Substitutions in a minibinder against a xylose isomerase-like TIM barrel protein

The site on this xylose isomerase-like TIM barrel domain-containing protein posed a problem of mixed chemistry. Its loops and helices set leucine and phenylalanine side chains among many carboxylates and a few basic groups, so a binder had to cover nonpolar surface while accommodating charges of both signs. Every structure and effect described here rests on a computed prediction of the interface, not on measurement.

Target sequence: MTTTTPDLVATCWTSAGNVGPLDTSEASPIPVLERVRAVGATGWMGMGLVYDDLLVVQDTIGFAELRRHAHAAGLRHLEVELATGWWRTEDQSWRDKWNLLLEAATELGAAFIKIGTEFGEPVTDLTMFVDPLRSLADEAAAAGTRVALEPLPFGLIASMPQGAELIRAVDHPAAGLLVDYWHVFRAGTSLGELADCLDPSIVFGIELCDARAEVVGTLFEDTRDRRTLVGQGDQDVAGFIRTMRDIGYTGPWGVEILSSEHRQRPLWDALRAAYSTALQAFE

Starting minibinder, 87 residues: MSKKKKLLKELLDLLDKISPKEFAEEFAEINDGPVAKRLLKMSKTFKNPKELKYAIKFMIVYGVGQSGDEELLKKMVEAGRKVYAEK

Predicted starting complex, target first:
Amino acid sequence: MTTTTPDLVATCWTSAGNVGPLDTSEASPIPVLERVRAVGATGWMGMGLVYDDLLVVQDTIGFAELRRHAHAAGLRHLEVELATGWWRTEDQSWRDKWNLLLEAATELGAAFIKIGTEFGEPVTDLTMFVDPLRSLADEAAAAGTRVALEPLPFGLIASMPQGAELIRAVDHPAAGLLVDYWHVFRAGTSLGELADCLDPSIVFGIELCDARAEVVGTLFEDTRDRRTLVGQGDQDVAGFIRTMRDIGYTGPWGVEILSSEHRQRPLWDALRAAYSTALQAFE
Amino acid sequence: MSKKKKLLKELLDLLDKISPKEFAEEFAEINDGPVAKRLLKMSKTFKNPKELKYAIKFMIVYGVGQSGDEELLKKMVEAGRKVYAEK
């Protein structure tokens, strides 16, 4: 017997029910302890929460109580998201959200805070990001957590090789990457290119899903609504898993099912389907 | 729903009904700060109206809407209402 069950993490959207990115409120309509219980009972070793979820928790049971319930449900990995705007010197409006994410990460023992940039043309000079990202990593480290940057093909840092270049220039143990295979796939980054630009010291998290070869609508619409369960699209998910293992990644595997169909599924059915289909890619 | 959340909802709903390029231009007539400059730059970057709309929504949801700057949000709603009224 040489195989073990991989540790899978239900990223925030996978357990969130009928809510999606850029809704007026991104808070799950499902009570948080119901989500925690269902995630733990369906085999997941961790979960994620978005900022709007954290506002609800802060106003209700609080982060310490949430952590106790997550631990009791068997969850050993928590993550929070999404900080943006952190590179702007003239606009500090991002700071309040960042401070809440830091507080939540501290009290929850979060493995990382996912960070991003914004929609735009890819920059060619990464210098503007280096000092701000290093400062964020200092704050995260002081809080006992890390920052994980997620490149998006329609964002200012549009590819994993570009993200890796930035993380290496930052050169901070609390600054690394969130590698979402959907974004790698849609950026046209081959698995060989991915292996060439990454090493395990800079990969803090991974997100699995699947997608059809054809983009439906804009890239944002496609990622928001048209991801599929693993094995039901055209991605080489097993190849991606092998690639990440071959470079030395040993952490847990996020599963992010951003799908209109998934949002309509009852919570337990959604979590079982996402778990079982993702698990099959490891067999 | 808080006052800020109601303004945010109205702004996001308006953005589904109006030209995002006209919104950026209208807001720049009543605000000359860095957000207005970003919106105008975005309107030149994103030629596809849907892409521009989502880029603006992203900036609003993850920036202005999650900040303490309620007055900026009010001005954006004002601009959105003007574009809607003129269509």

At the start, binder helix 4 laid Y54, F58 and Y62 across a surface that included target L22, F119 and F220. Helix 3 brought R38 to target D91 and E118, and helix 1 rested against target T24. Each design was made from the running best, initially this sequence, and compared with it.

1. The K5L variant was assessed for binding and was predicted to bind about as strongly as the running best. In helix 1, the lysine had only grazed target T24 and S25, and the leucine grazed T24 alone. The charge seemed to matter little at this peripheral position, and the starting design was kept.

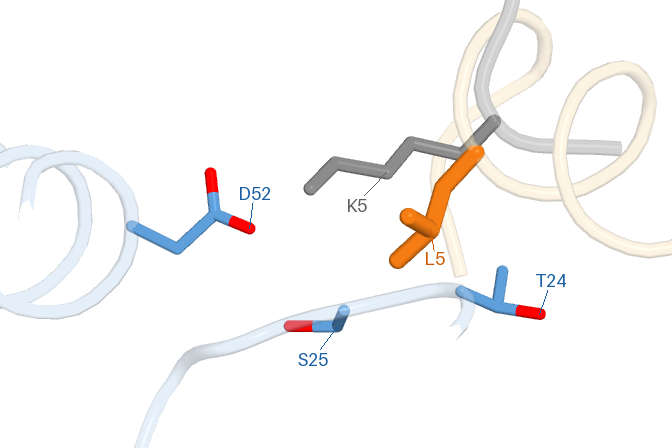
Binder K5L near target T24, S25 and D52, with the old side chain gray, the new one orange and target residues blue. Only one of the repeated predictions is pictured each time, with dashes for its possible hydrogen bonds; a bond that most other predictions lack is treated as absent in the text.

2. F46W/F58L was evaluated, and this binder was predicted to bind far more weakly than the running best. Loop residue F46 had lain against target F119 and G120, and F58 in helix 4 against target L22, T84, E118 and F119. The variant could not be placed reliably on the target, so there were no new contacts to interpret, and neither substitution could be blamed alone.

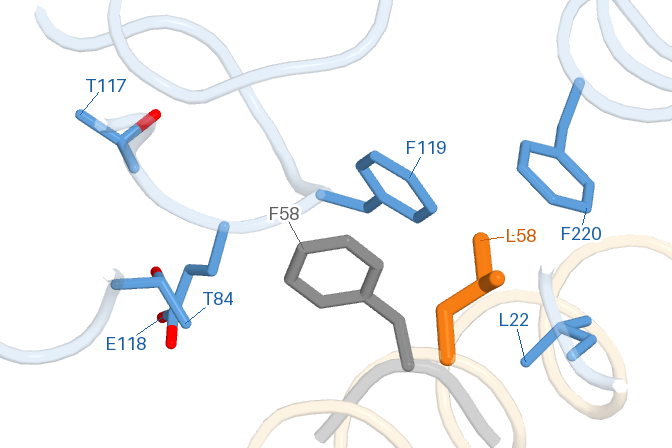
Binder F58L with target L22, T84, E118 and F119.

3. Introducing R38K/Y54N lowered predicted binding sharply. In helix 3, lysine kept the arginine's salt bridge to target E118 but lost the one to D91. In helix 4, asparagine preserved the tyrosine's contact with target F220 and hydrogen bond to E221, but no longer reached F119. Binder K50 also lost its salt bridge to target E221. Either shorter side chain could have caused the decline.

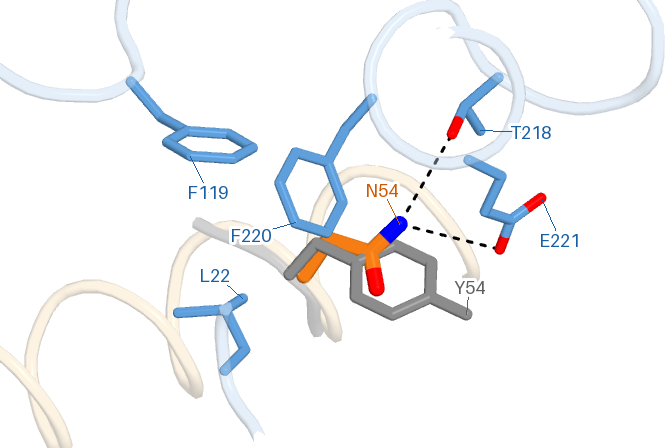
Binder Y54N with target F119, F220 and E221.

4. Binding was assessed for F58H, and its predicted strength was about that of the running best. The imidazole still lay against target L22 and F119, although the phenyl ring's contacts with T84 and E118 were gone. This suggested that the two hydrophobic partners mattered most and that a smaller, more polar ring could serve them. F58 was retained.

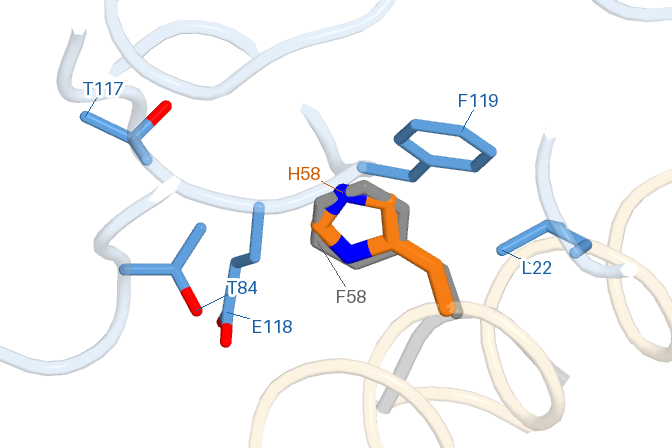
Binder F58H with target L22, T84, E118 and F119.

5. On evaluation, K5L/E51D was predicted to bind more strongly than the running best. L5 only brushed target T24, while the shorter acid in helix 4 drew back from target T218. Binder F46 and A55 also lost contact with target F119, so the contacts did not explain the gain. Since K5L alone had been neutral, E51D or the pairing was probably responsible. Both substitutions were carried forward.

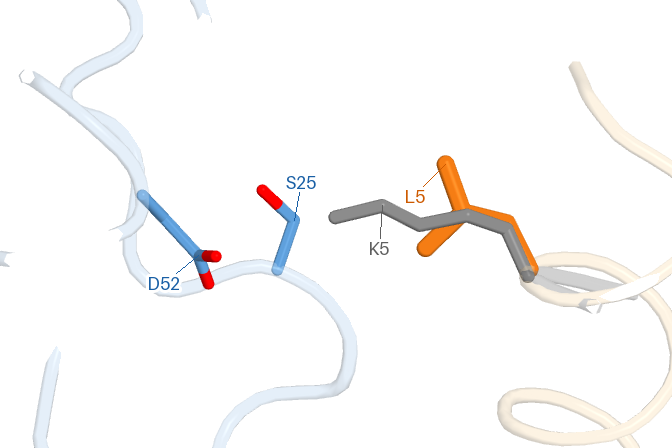
Binder K5L with target S25 and D52.

6. Introducing D51Q lowered predicted binding. Glutamine, like aspartate, made only glancing contact with target T218, and binder F46 and A55 returned to target F119 with no net benefit. The substitution removed a charge and restored the length of the original glutamate, but the contacts offered no clear reason for the loss.

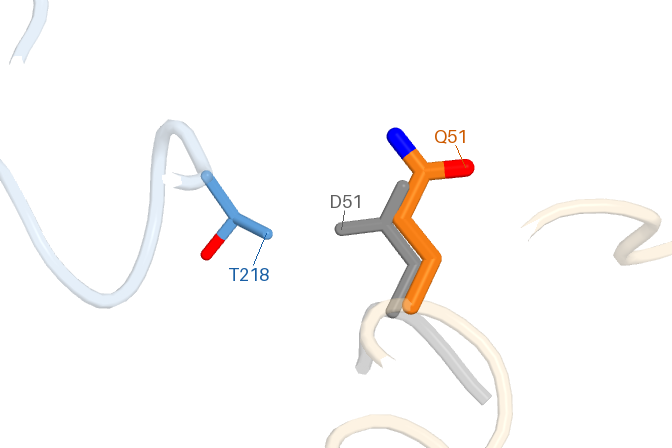
Binder D51Q with target T218.

7. The F58I variant, when assessed, was predicted to bind less strongly than the running best. Isoleucine kept target L22 and F119 and reached F220, while giving up T84 and E118. Histidine had given up the same contacts without penalty, so the likelier cause was the β-branched shape, which suits a helix less well and may have fitted this surface poorly.

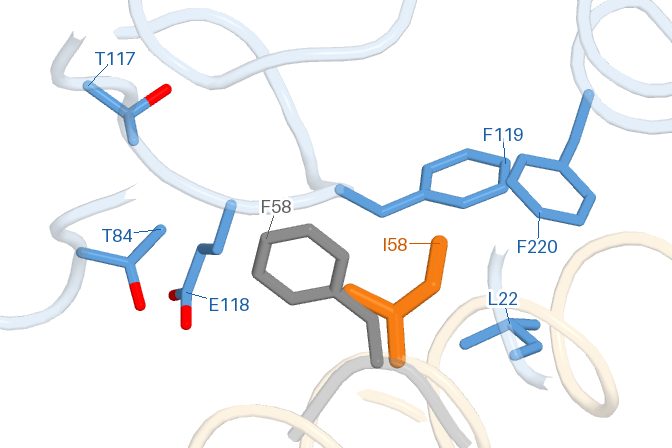
Binder F58I with target L22, T84, E118, F119 and F220.

8. F58V/Y62E was evaluated, and its modelled binding was far weaker than that of the running best. Valine retained only target L22 and F119. One helical turn along, Y62 had contacted target L22, E26 and L82 and hydrogen-bonded to E26, whereas glutamate touched and hydrogen-bonded to target T84. Removing both rings plausibly uncovered nonpolar surface, and an acid would be a poor partner for E26, but the two effects were not separated.

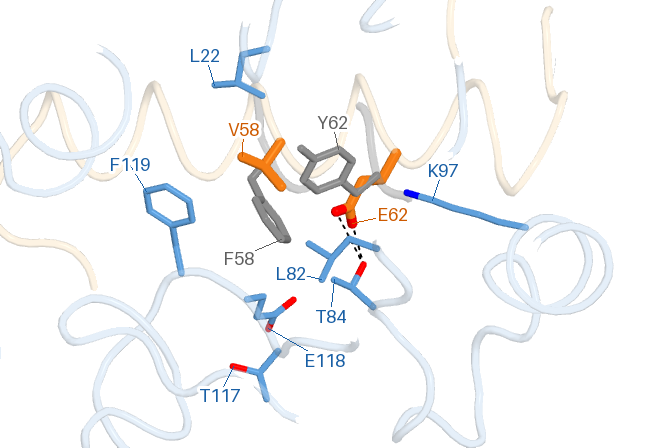
Binder F58V/Y62E with target L22, L82, T84 and F119.

9. Introducing F46M raised predicted binding, and this design became the running best. Methionine sat against target G120, as the phenylalanine had. Elsewhere, binder A55 regained target F119 and binder Y62 formed a backbone hydrogen bond to target K97, while binder T45 left target E121. A more flexible side chain in the loop may have let helix 4 settle more favorably.

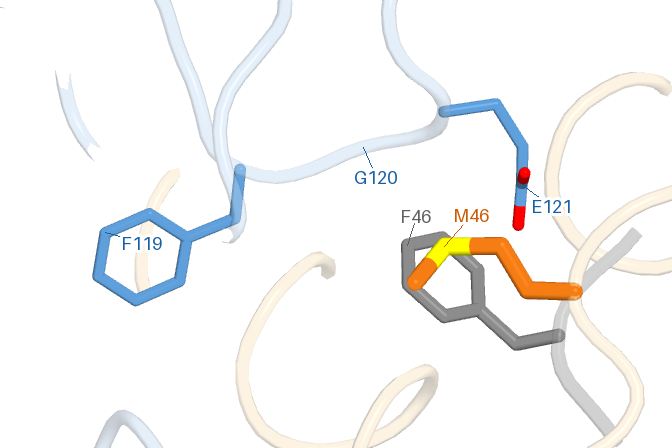
Binder F46M with target F119, G120 and E121.

10. Assessment of L5G gave a predicted binding far weaker than that of the running best. Leucine had only skimmed target T24, and glycine made no lasting contact. The losses spread further: binder L8 left target T24, M46 left target G120, and Y62 lost its backbone hydrogen bond to target K97. Glycine probably loosened helix 1 and disturbed the seating of the binder.

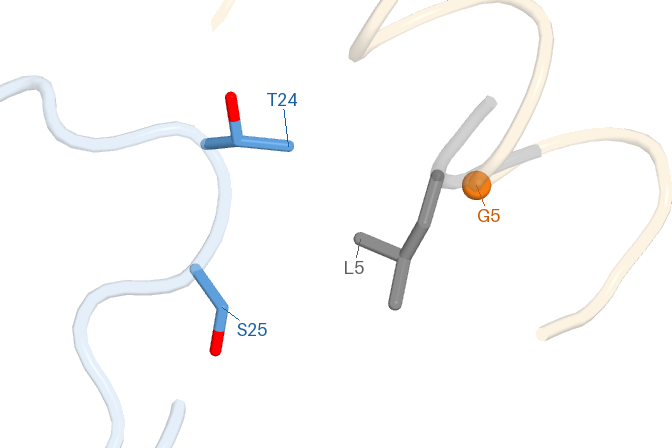
Binder L5G with target T24 and S25.

11. V35A/Q66G was evaluated and was predicted to bind more weakly than the running best. V35 in helix 3 had scarcely reached target D91, and alanine had no stable partner. Q66 in helix 4 had nestled against target Y51 and K97, hydrogen-bonding to both, whereas glycine merely brushed that tyrosine. The contacts pointed toward Q66G, although neither substitution was tried alone.

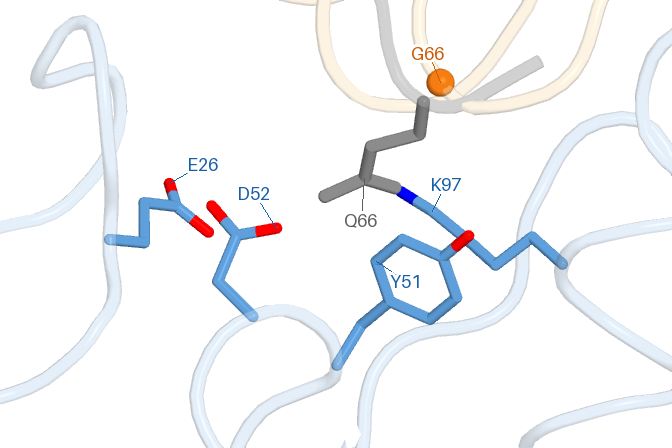
Binder Q66G with target E26, Y51, D52 and K97.

12. Introducing R38F greatly lowered predicted binding. Arginine had formed a salt bridge with target D91 while lying against target R88, despite their like charges. Phenylalanine lost both interactions and leaned on target E118 instead. Any relief of repulsion apparently failed to repay the loss of an ion pair and the placement of a nonpolar ring among charged groups.

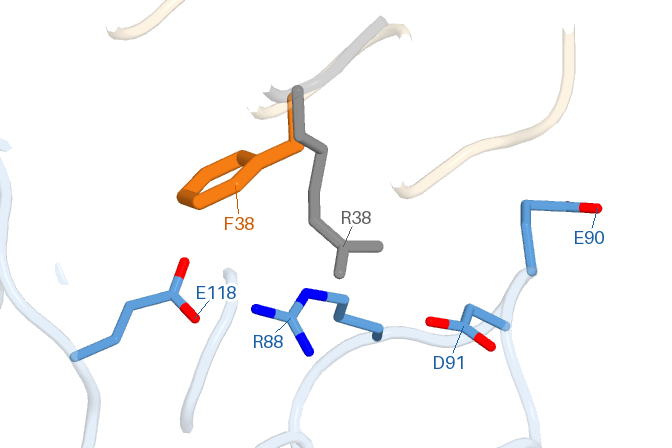
Binder R38F with target R88, D91 and E118.

13. The F58M variant was assessed, and its computed binding roughly matched the running best. Methionine held target L22, E118 and F119, though not the ring's other partners, T84 and T117. Like histidine, it has no β-branch, and it seemed able to adapt to the same hydrophobic patch. F58 stayed in place.

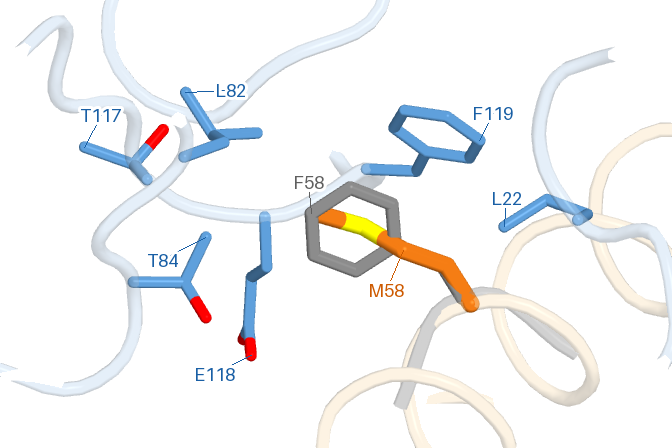
Binder F58M with target L22, T84, T117, E118 and F119.

14. When L5N was evaluated, the binder was predicted to bind more weakly than the running best. Asparagine grazed target T24 just as leucine had, yet binder L8 again left T24 and M46 left target G120. Lysine and leucine both favor helices, asparagine less so and glycine less still, so the stability of helix 1 offered an explanation consistent with all four.

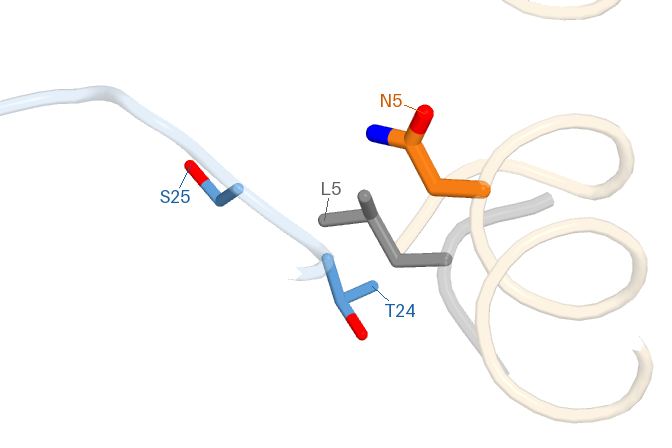
Binder L5N with target T24 and S25.

15. Introducing M59E raised predicted binding, and the substitution was carried forward. This helix 4 methionine had hardly engaged target E118, whereas glutamate formed a salt bridge with target R88. Binder P34 also gained contact with target D91, although M46 left target G120 and Y62 left target L82. The new ion pair apparently outweighed repulsion from nearby E118, and may have eased the approach of binder R38 to target R88.

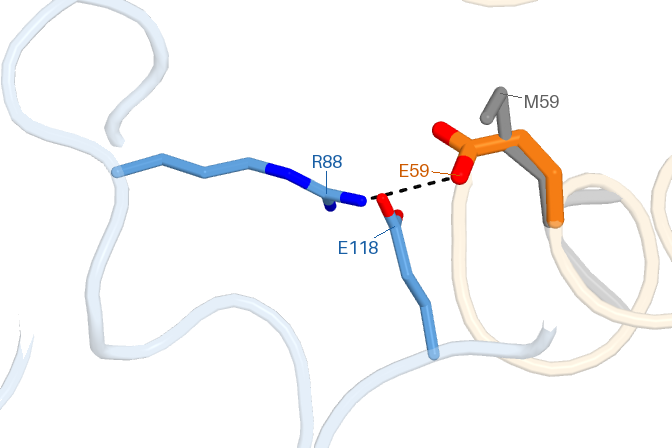
Binder M59E with target R88 and E118.

16. Binding was assessed for D51F, which was predicted to hold the target about as strongly as the running best. Aspartate by now rested against target F119, and phenylalanine kept that contact and added target F154. The extra nonpolar contact brought no net advantage, but neither did the acid appear essential. D51 was retained.

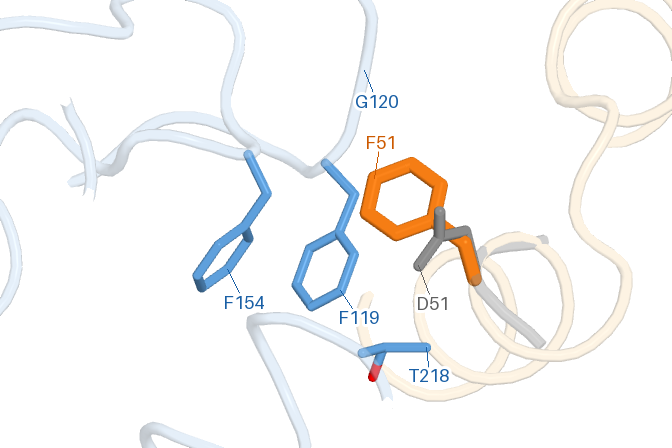
Binder D51F with target F119, G120, F154 and T218.

17. D51W/F58S was evaluated, and this binder was expected to bind more weakly than the running best. Tryptophan extended beyond target F119 to F154, T218 and F220. Serine still touched target L22 and F119 but lost E118, and binder Y62 lost its backbone hydrogen bond to target K97. A small hydroxyl side chain may have covered the hydrophobic patch poorly, though a cost from the bulky tryptophan could not be excluded.

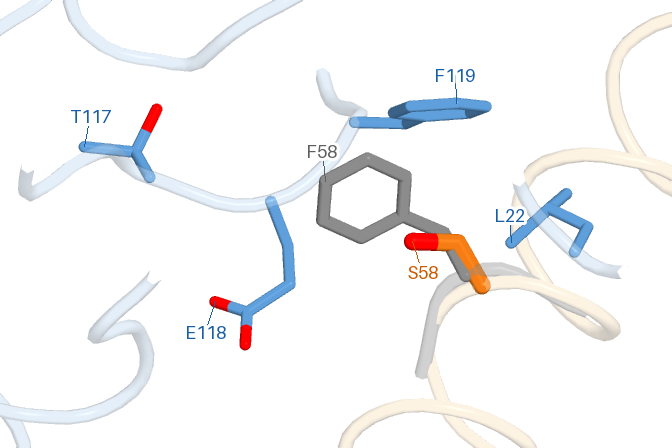
Binder F58S with target L22, T117, E118 and F119.

The best overall was design 15, carrying K5L/F46M/E51D/M59E. It was predicted to bind far more strongly than the starting design, and its interface was modelled with confidence.

Final sequence: MSKKLKLLKELLDLLDKISPKEFAEEFAEINDGPVAKRLLKMSKTMKNPKDLKYAIKFEIVYGVGQSGDEELLKKMVEAGRKVYAEK

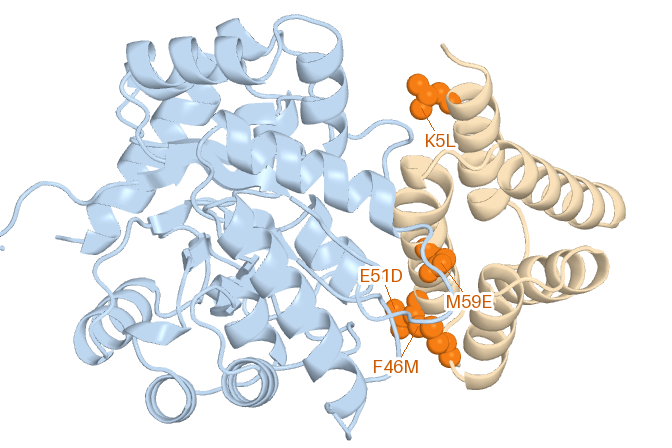
The whole final complex, with the target pale blue, the binder pale orange and the side chains that differ from the start as orange spheres.

Taken together, the predictions favored a binder whose helix 4 covered target L22, F119 and F220 with large side chains at positions 54, 58 and 62. Tyrosines at 54 and 62 combined that cover with hydrogen bonds to target E221 and E26, and Q66 hydrogen-bonded to target K97, although these three were only replaced in paired substitutions. Position 58 accepted phenylalanine, histidine or methionine. At the charged patch, the favored arrangement was complementary, with binder R38 facing target D91 and binder E59 facing target R88.

Around this core, the predictions favored methionine at binder position 46 and a helix-forming residue at 5. At binder position 51, aspartate did better than glutamine, and phenylalanine added nothing. They argued against glycine or asparagine at 5, phenylalanine at 38 and β-branching at 58, and, less directly, against trimming the side chains at 54, 62 and 66.